# Designing an antibody Fv against YdgT

The target is YdgT, a small transcription modulator from Enterobacteriaceae. Its binding site is largely helical and mixes charged and nonpolar side chains.

Target sequence: MTVLDYLLKFRKISSLESLEKLFDHLNYSLTDTQEIVNMHRAADHRRAELVSGGKLFDVGQVPKSVWRFVQ

Starting Fv: VH: QVQLVQSGAEVKKPGASVKVSCKASGYTSTRYAIHWVRQAPGQGLEWMGTILFLLGVTNYAQKFQGRVSMTRDTSTSTVYMELSSLRYEDTAVYYCARGKGGRGLFAPWYGPTVFHYWGQGTLVTVSS VL: QSVLTQPASVSGSPGQSITISCTGTSSEVSDDDFVSWYQQHPGKAPKLMIYEVSKRASGVSSRFSGSKSGNTASLTISGLQAEDEADYYCFSSLSPDRLVFGGGTKLTVL

Folding the sequences together gives this model.
Amino acid sequence: MTVLDYLLKFRKISSLESLEKLFDHLNYSLTDTQEIVNMHRAADHRRAELVSGGKLFDVGQVPKSVWRFVQ
Amino acid sequence: QVQLVQSGAEVKKPGASVKVSCKASGYTSTRYAIHWVRQAPGQGLEWMGTILFLLGVTNYAQKFQGRVSMTRDTSTSTVYMELSSLRYEDTAVYYCARGKGGRGLFAPWYGPTVFHYWGQGTLVTVSS
Amino acid sequence: QSVLTQPASVSGSPGQSITISCTGTSSEVSDDDFVSWYQQHPGKAPKLMIYEVSKRASGVSSRFSGSKSGNTASLTISGLQAEDEADYYCFSSLSPDRLVFGGGTKLTVL
């Protein structure tokens, strides 16, 4: 699955709590390095969207000012 | 709590390679970046590259592309920086540094980079 | 050359305030770019003083403050003390592969 494929899965989720549950499940169950990298990139992107009140950003378009809150 | 302990000083000849280690301790999340910054005698700070610790993904400064390699060993919490084809102007103190880390793996690349923690520095001297 | 320009040196007397500037080229320091400041005493590793333009790092005196206007960031030290004598560097991450320090400023306390 691509970064976008994982992002679309995460976009069905509207809270950070539910996102982290799905993320932890995927992080435990995935074994392929490229899948893990793609999933982690998508999860970070969705974390950024959720801390921005659910605003959607295109991949690569999240501002630096938002990334401060993904920590 | 977080400590970065680097390997000892090195003396190298031109054309050789050097590999400097940086061991993280004091426990933290594995979702952090390690940056390498060097400082030639009497000069300023120069960023060389960054490694995202968990998956070993790297970005290098253009100046060092082709000469620098950064790797990590997750079992020992250690990062390595190797600089090849050494020249006299590579004589410098080499620092590792990192931010606070967090849940985001890639946030260290896209957010405002900050160097919260620094290693003690490793002097590399290139002389014939 | 660094894209972040700092004065080579500044000086002040104990108790005074001083300001160290960090100026990018007109296209390189923007509203979305953040600046951090590092203090370095001779023979020591750098120490984080200010991050995200104006936030003080843990344990840093309130005498240190940061600001940014246009393409210029400023570090201000009030109530200058002898221990403030050091080199100061600004820093910004322009892109994932372009992380840049300023050239550094030597602060002398007279």
């Amino acid at each position: 699955m691509t970064v976008l494929d994982y992002l679309l899965k995460f976009r069905k989720i509207s809270s950070l709590e539910s996102l982290e549950k799905l993320f932890d499940h995927l992080n435990y169950s995935l074994t392929d390095t490229q899948e893990i990298v793609n999933m982690h990139r998508a999860a970070d992107h969705r974390r950024a969207e959720l801390v921005s009140g659910g605003k959607l950003f295109d991949v690569g378009q999240v501002p630096k000012s938002v990334w401060r809150f993904v920590q | 709590q977080v400590q970065l302990v680097q390997s000892g000083a090195e003396v190298k000849k031109p054309g050789a390679s050097v590999k400097v280690s940086c061991k993280a301790s004091g426990y933290t999340s594995t979702r952090y970046a390690i940056h390498w910054v060097r400082q030639a005698p009497g000069q300023g700070l120069e960023w060389m590259g960054t490694i995202l610790f968990l998956l070993g993904v790297t970005n290098y400064a253009q100046k060092f592309q082709g000469r620098v390699s950064m790797t990590r060993d997750t079992s020992t919490s250690t990062v390595y920086m190797e600089l090849s084809s050494l020249r006299y102007e590579d004589t410098a103190v080499y620092y590792c540094a990192r931010g606070k880390g967090g849940r985001g793996l890639f946030a260290p690349w896209y957010g405002p980079t900050v160097f919260h923690y620094w290693g003690q520095g490793t002097l590399v001297t290139v002389s014939s | 050359q660094s894209v972040l320009t700092q004065p080579a040196s500044v000086s002040g007397s104990p108790g005074q305030s001083i300001t160290i500037s960090c100026t990018g080229t007109s296209s390189e320091v923007s509203d979305d770019d953040f600046v951090s400041w590092y203090q370095q005493h001779p023979g020591k590793a750098p120490k984080l003083m200010i991050y995200e333009v104006s936030k003080r790092a843990s344990g840093v005196s309130s005498r240190f403050s940061g600001s940014k206007s246009g393409n210029t960031a400023s570090l201000t030290i009030s109530g200058l003390q002898a221990e403030d004598e050091a080199d100061y560097y600004c820093f910004s991450s322009l892109s994932p592969d372009r992380l840049v320090f300023g050239g550094g400023t030597k602060l002398t306390v007279l």

The site comprises target E20, F23, D24, N27, I36, V37, H40, R41, D44, R47, K64, S65, W67 and R68 in helices, plus V70 and Q71 in the terminal loop. Binder residues are marked HC (heavy chain) or LC (light chain), and numbering is sequential along each chain. Every structure and every effect on binding comes from computation rather than measurement. Each mutant is compared with the reference, the best design so far.

## 1. HC G102T

Problem: What does HC G102T, in CDR-H3, do to binding?

Solution: It is predicted to leave binding about the same. Glycine only grazes target Q71, and threonine grazes target V70 and Q71, so the added side chain finds no firm partner. The starting design remains the reference.

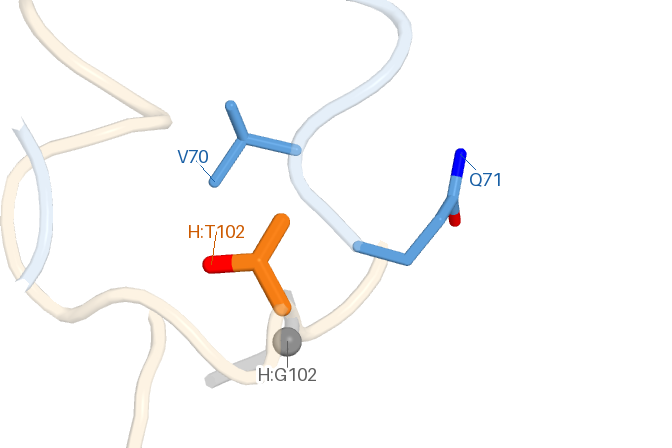
HC G102T beside target V70 and Q71, with the old residue in gray, the new one in orange and the target's residues in blue. Here and below, any dashes link polar atoms that lie close in one sampled model; the text follows the consensus of the predictions, so the two can differ.

## 2. LC E52D

Problem: How does the shorter acid of LC E52D fare in CDR-L2?

Solution: The mutant ties with the reference in silico and is not kept. Glutamate packs against target R68 and forms a salt bridge with it, whereas aspartate, one carbon shorter, hardly reaches it. That bridge seems to contribute little.

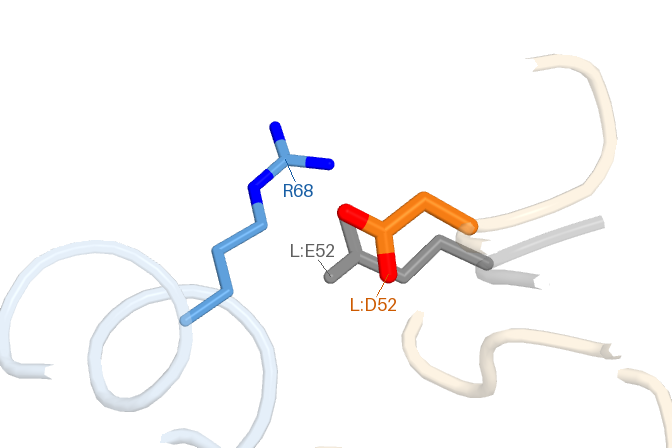
LC E52D beside target R68.

## 3. HC G101E

Problem: What follows when HC G101E adds a negative charge to CDR-H3?

Solution: Predicted binding hardly changes, and glycine stays. Both residues merely brush target Q71. Nearby, HC R103 gains a backbone-to-backbone hydrogen bond with target V70 but stops packing against target E20, changes that may offset each other.

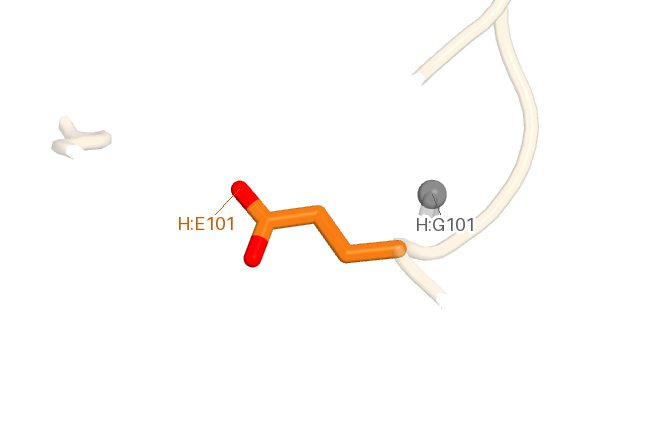
HC G101E, with no target residue close enough to be drawn.

## 4. HC P112V

Problem: HC P112V removes a proline ring from CDR-H3. What is the effect?

Solution: The mutant matches the reference in silico and is set aside. Proline rests against target R68, while valine rests against target W67. HC R31 gains salt bridges to target E20 and D24, and HC R103 a backbone hydrogen bond to target R47, but LC D33 loses its bridge to target K64. The contacts rearrange without evident benefit.

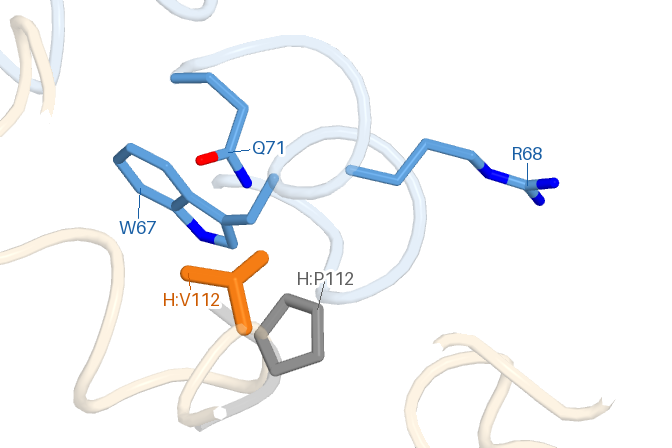
HC P112V with target W67, R68 and Q71, the old binder laid onto the new pose.

## 5. HC R103N

Problem: What happens when HC R103N puts a neutral amide in CDR-H3?

Solution: Binding is predicted to stay level, so arginine remains. Its packing and salt bridge with target E20 give way to asparagine packing against target Q71 and hydrogen bonding to that residue's backbone. HC R31 takes up a salt bridge with target E20, which may compensate for the loss.

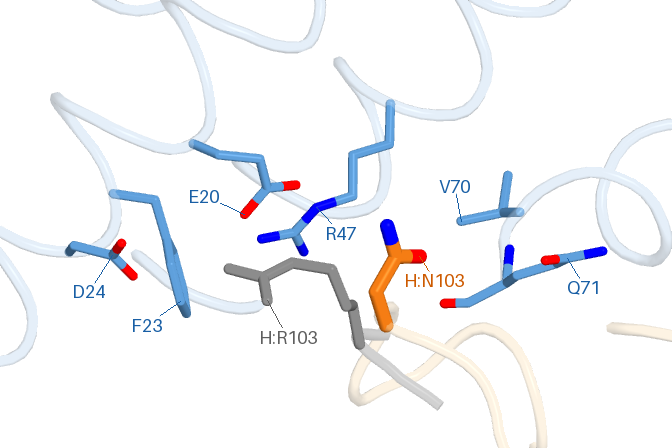
HC R103N among target E20, F23, D24, R47, V70 and Q71.

## 6. HC Y110R

Problem: How does HC Y110R, an aromatic-to-basic replacement in CDR-H3, perform?

Solution: It is predicted to weaken binding and is dropped. Tyrosine lies against target W67, but the mutant cannot be placed reliably, so its contacts are unknown. Plausibly, arginine gives up aromatic packing and brings positive charge to an already basic region.

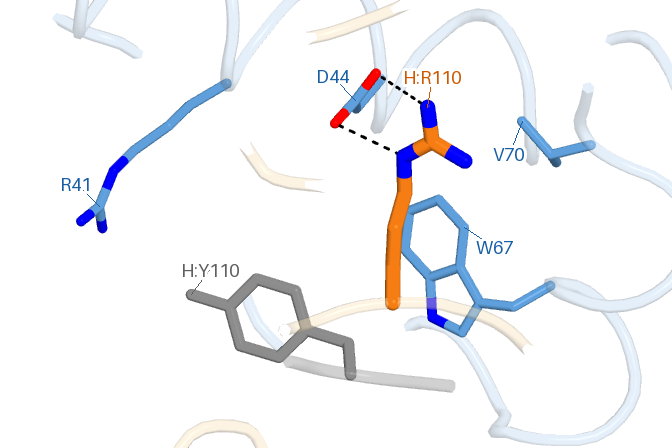
HC Y110R with target R41, D44, W67 and V70.

## 7. HC A107F

Problem: What comes of enlarging a CDR-H3 side chain with HC A107F?

Solution: The mutant underperforms in silico, and alanine stays. Alanine's methyl group sits against target V70. With phenylalanine the modelled complex is too uncertain to interpret, though a ring may be too large for the space.

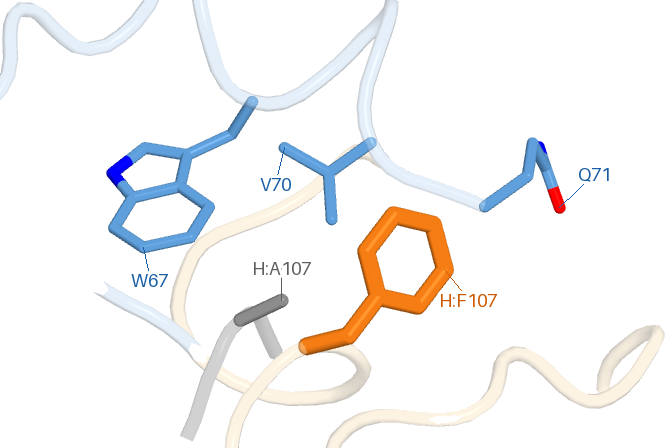
HC A107F beside target W67, V70 and Q71.

## 8. LC S93A

Problem: LC S93A removes a hydroxyl from CDR-L3. How does binding respond?

Solution: No appreciable change is predicted, and the reference stands. Serine and alanine both hydrogen bond to target K64 through their backbone, which probably explains why the hydroxyl is dispensable.

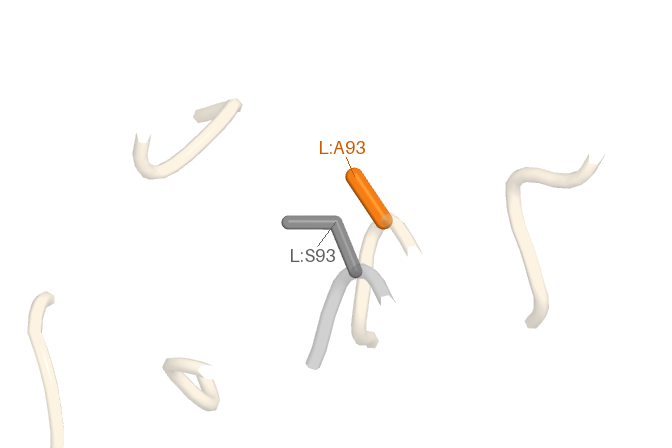
LC S93A, with no target residue near enough to be shown.

## 9. HC G111F

Problem: What does the aromatic ring of HC G111F do in CDR-H3?

Solution: It is predicted to diminish binding and is not kept. Glycine lightly touches target K64 and W67, and the mutant yields no dependable binding geometry. The ring may crowd the interface, or the loop may need glycine's backbone freedom.

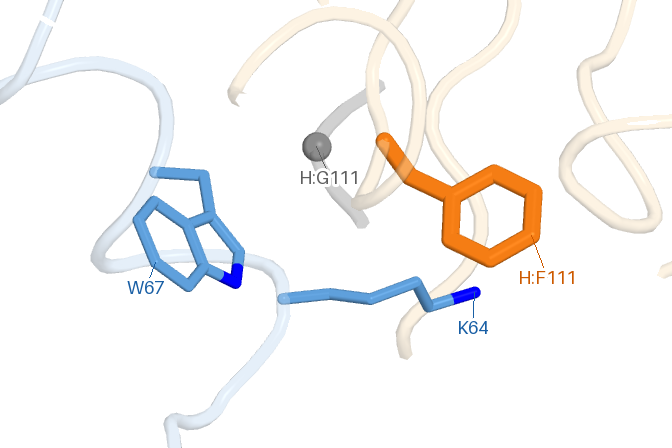
HC G111F beside target K64 and W67.

## 10. HC L55F

Problem: How does HC L55F, in CDR-H2, compare with the reference?

Solution: The two are about equal in silico, so leucine stays. Leucine packs against target I36 and V37, and phenylalanine against target I36 and H40. This patch appears to accept either hydrophobic shape.

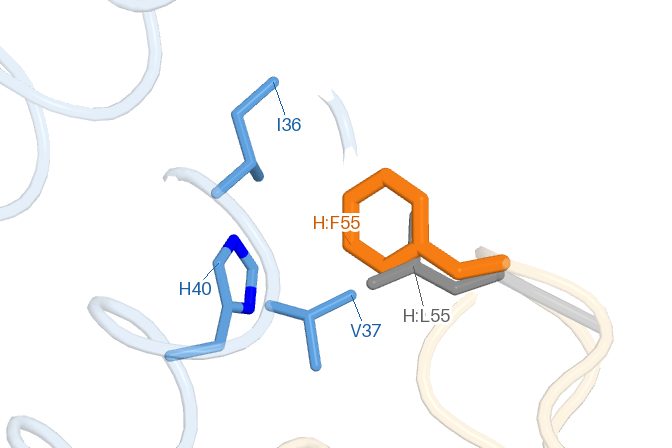
HC L55F with target I36, V37 and H40.

## 11. HC G104S

Problem: What does a small polar side chain, introduced by HC G104S, do in CDR-H3?

Solution: It is predicted to strengthen binding, and the mutant becomes the reference. Glycine only skims target D44, R47 and V70. Serine hydrogen bonds to target D44, and its backbone pairs with that of target Q71. A hydroxyl is a good donor for a carboxylate, and these bonds probably help anchor the loop with little added bulk.

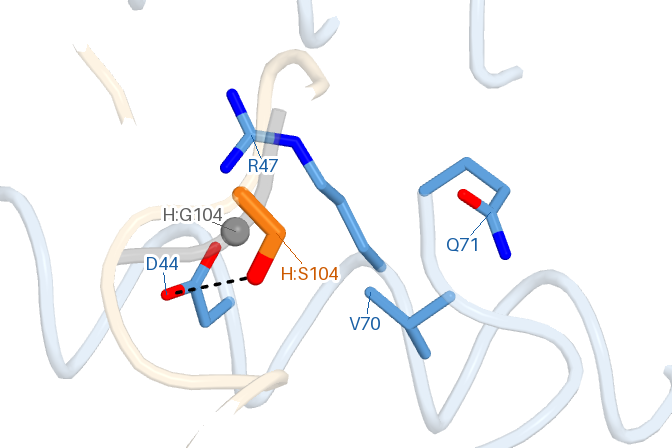
HC G104S among target D44, R47, V70 and Q71.

## 12. HC L52I

Problem: HC L52I moves a side-chain branch in CDR-H2. What results?

Solution: The replacement is predicted to boost binding greatly and joins HC G104S in the reference. Neither isomer keeps steady contact with the target. However, HC L55 gains packing against target H40 and HC V57 against target V37, while HC R31 leaves target F23. Isoleucine branches closer to the backbone and may act indirectly, shaping how the loop presents its neighbours.

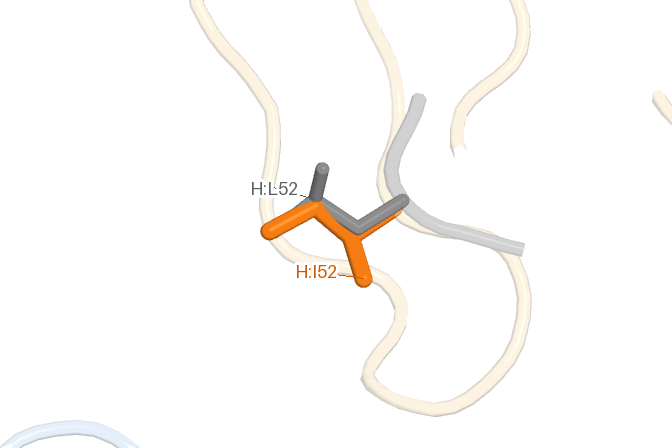
HC L52I, with no target residue close enough to be drawn.

## 13. LC S93K

Problem: What is the effect of placing lysine in CDR-L3 with LC S93K?

Solution: The mutant underperforms badly in silico and is discarded. The backbone hydrogen bond to target K64 persists, so the contacts do not explain the drop. Since alanine is tolerated in mutant 8, lysine's length or its positive charge in the vicinity of target K64 may be responsible.

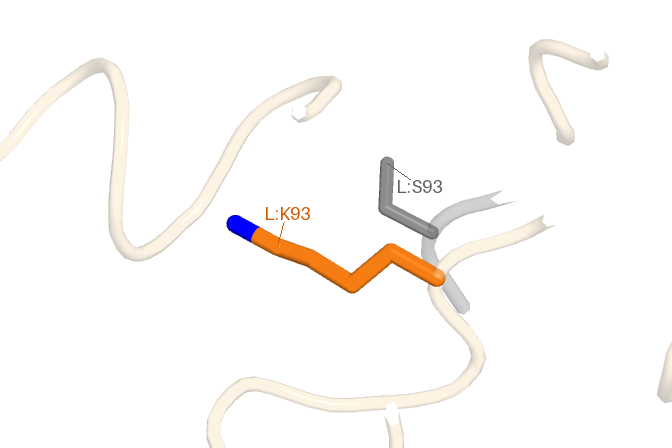
LC S93K, with no target residue near enough to be shown.

## 14. HC G99D

Problem: How does HC G99D, at the base of CDR-H3, fare?

Solution: It outperforms the reference in silico and is carried forward with HC G104S and HC L52I. Neither glycine nor aspartate engages the target consistently, leaving the gain unexplained by contacts. An influence on loop shape is one possibility.

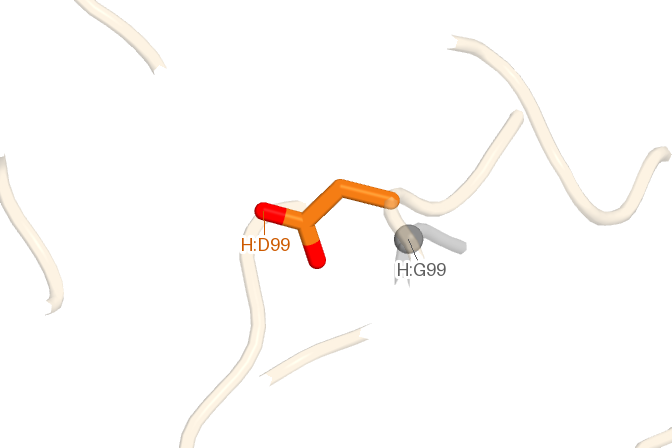
HC G99D, with no target residue close enough to appear.

## 15. HC R31K

Problem: What happens when HC R31K exchanges one basic residue for another in CDR-H1?

Solution: The replacement is predicted to weaken binding sharply, and arginine stays. In the current reference, arginine hydrogen bonds to target H40, whereas lysine finds no lasting partner. HC R103 also loses its packing against target F23, and HC S104 a hydrogen bond to the target Q71 backbone. New contacts from LC D32 to target P63 and S65 apparently fail to compensate. Arginine's reach and hydrogen-bonding geometry seem to matter beyond its charge.

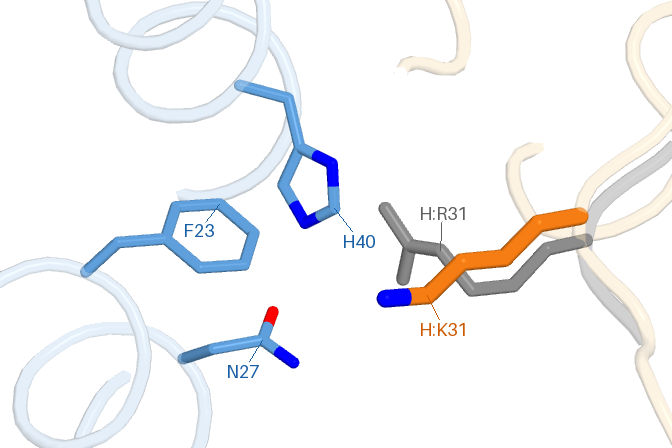
HC R31K with target F23, N27 and H40.

## 16. HC S104G

Problem: What does HC S104G, restoring the original CDR-H3 glycine, do in the current reference?

Solution: It is predicted to diminish binding greatly, so serine is retained. Serine's hydrogen bonds to target D44 and Q71 give way to glancing contacts. HC R31 loses its bond to target H40, HC A107 loses its packing against target W67 and V70, and LC K55 approaches the like-charged target R68. Although LC D32 gains contacts with target P63 and S65, the wider losses support the idea that serine anchors the loop.

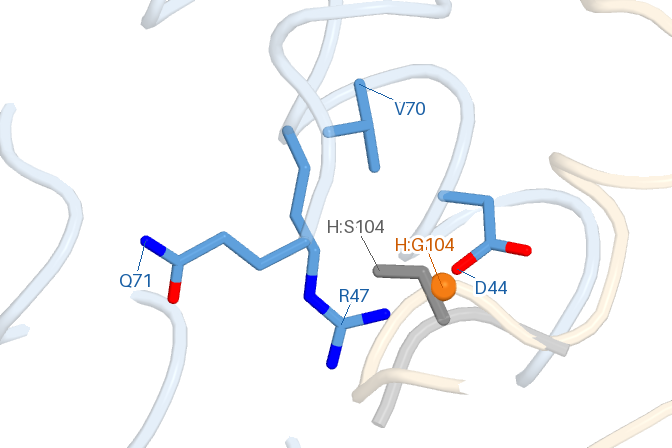
HC S104G among target D44, R47, V70 and Q71.

## 17. HC R103S

Problem: How does shortening a CDR-H3 side chain with HC R103S affect binding?

Solution: The mutant underperforms by a wide margin in silico and is not kept. Arginine now packs against target E20 and F23 and forms salt bridges with target E20 and D24, despite the nearby positive target R47. Serine only hydrogen bonds to the target Q71 backbone. HC S104 loses a bond to that backbone, HC R31 loses its bond to target H40, and LC K55 nears target R68.

Why is asparagine tolerated in mutant 5? In that earlier reference arginine is less extensively engaged, and HC R31 takes over the bridge to target E20. No such compensation appears here, so the background may matter as much as the replacement.

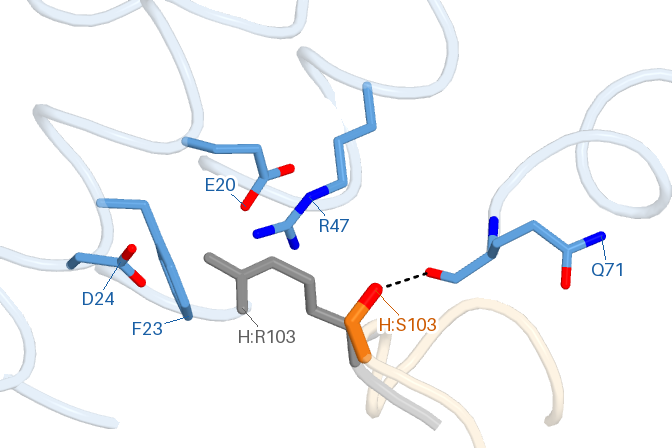
HC R103S among target E20, F23, D24, R47 and Q71.

## The final design and what YdgT wants

The best design is mutant 14, which carries HC L52I, HC G99D and HC G104S. It far outperforms the starting Fv in silico, and its interface is predicted with confidence.

Final Fv: VH: QVQLVQSGAEVKKPGASVKVSCKASGYTSTRYAIHWVRQAPGQGLEWMGTIIFLLGVTNYAQKFQGRVSMTRDTSTSTVYMELSSLRYEDTAVYYCARDKGGRSLFAPWYGPTVFHYWGQGTLVTVSS VL: QSVLTQPASVSGSPGQSITISCTGTSSEVSDDDFVSWYQQHPGKAPKLMIYEVSKRASGVSSRFSGSKSGNTASLTISGLQAEDEADYYCFSSLSPDRLVFGGGTKLTVL

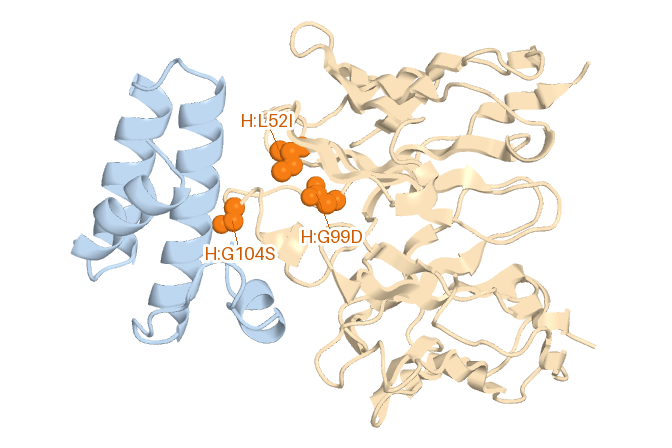
The final complex, with the target in pale blue, the binder in pale orange and the side chains that differ from the start as orange spheres.

The predictions favor an interface centred on CDR-H3. A small hydrogen-bond donor, HC S104, engages target D44 and Q71, while the backbones of HC L105 and F106 also bond to target D44 and their nonpolar side chains cover target H40. Aromatic HC Y110 meets target W67 and R41, with small residues preferred at HC A107 and G111. In the final setting, arginine is favored both at HC R103, facing acidic target E20 and D24, and at HC R31, reaching target H40.

In CDR-H2, the predictions favor hydrophobic HC L55 and V57 against target V37, apparently supported by HC I52. On the light chain, LC F34 covers target K64, S65 and R68, while acidic LC D33 and the backbones of LC S93 and L94 hold target K64. A small neutral residue appears to suit LC position 93.

The predictions disfavor bulky rings at HC positions 107 and 111, arginine at HC position 110, lysine at HC position 31 or LC position 93, and trimming HC R103 or S104 once their contacts are established.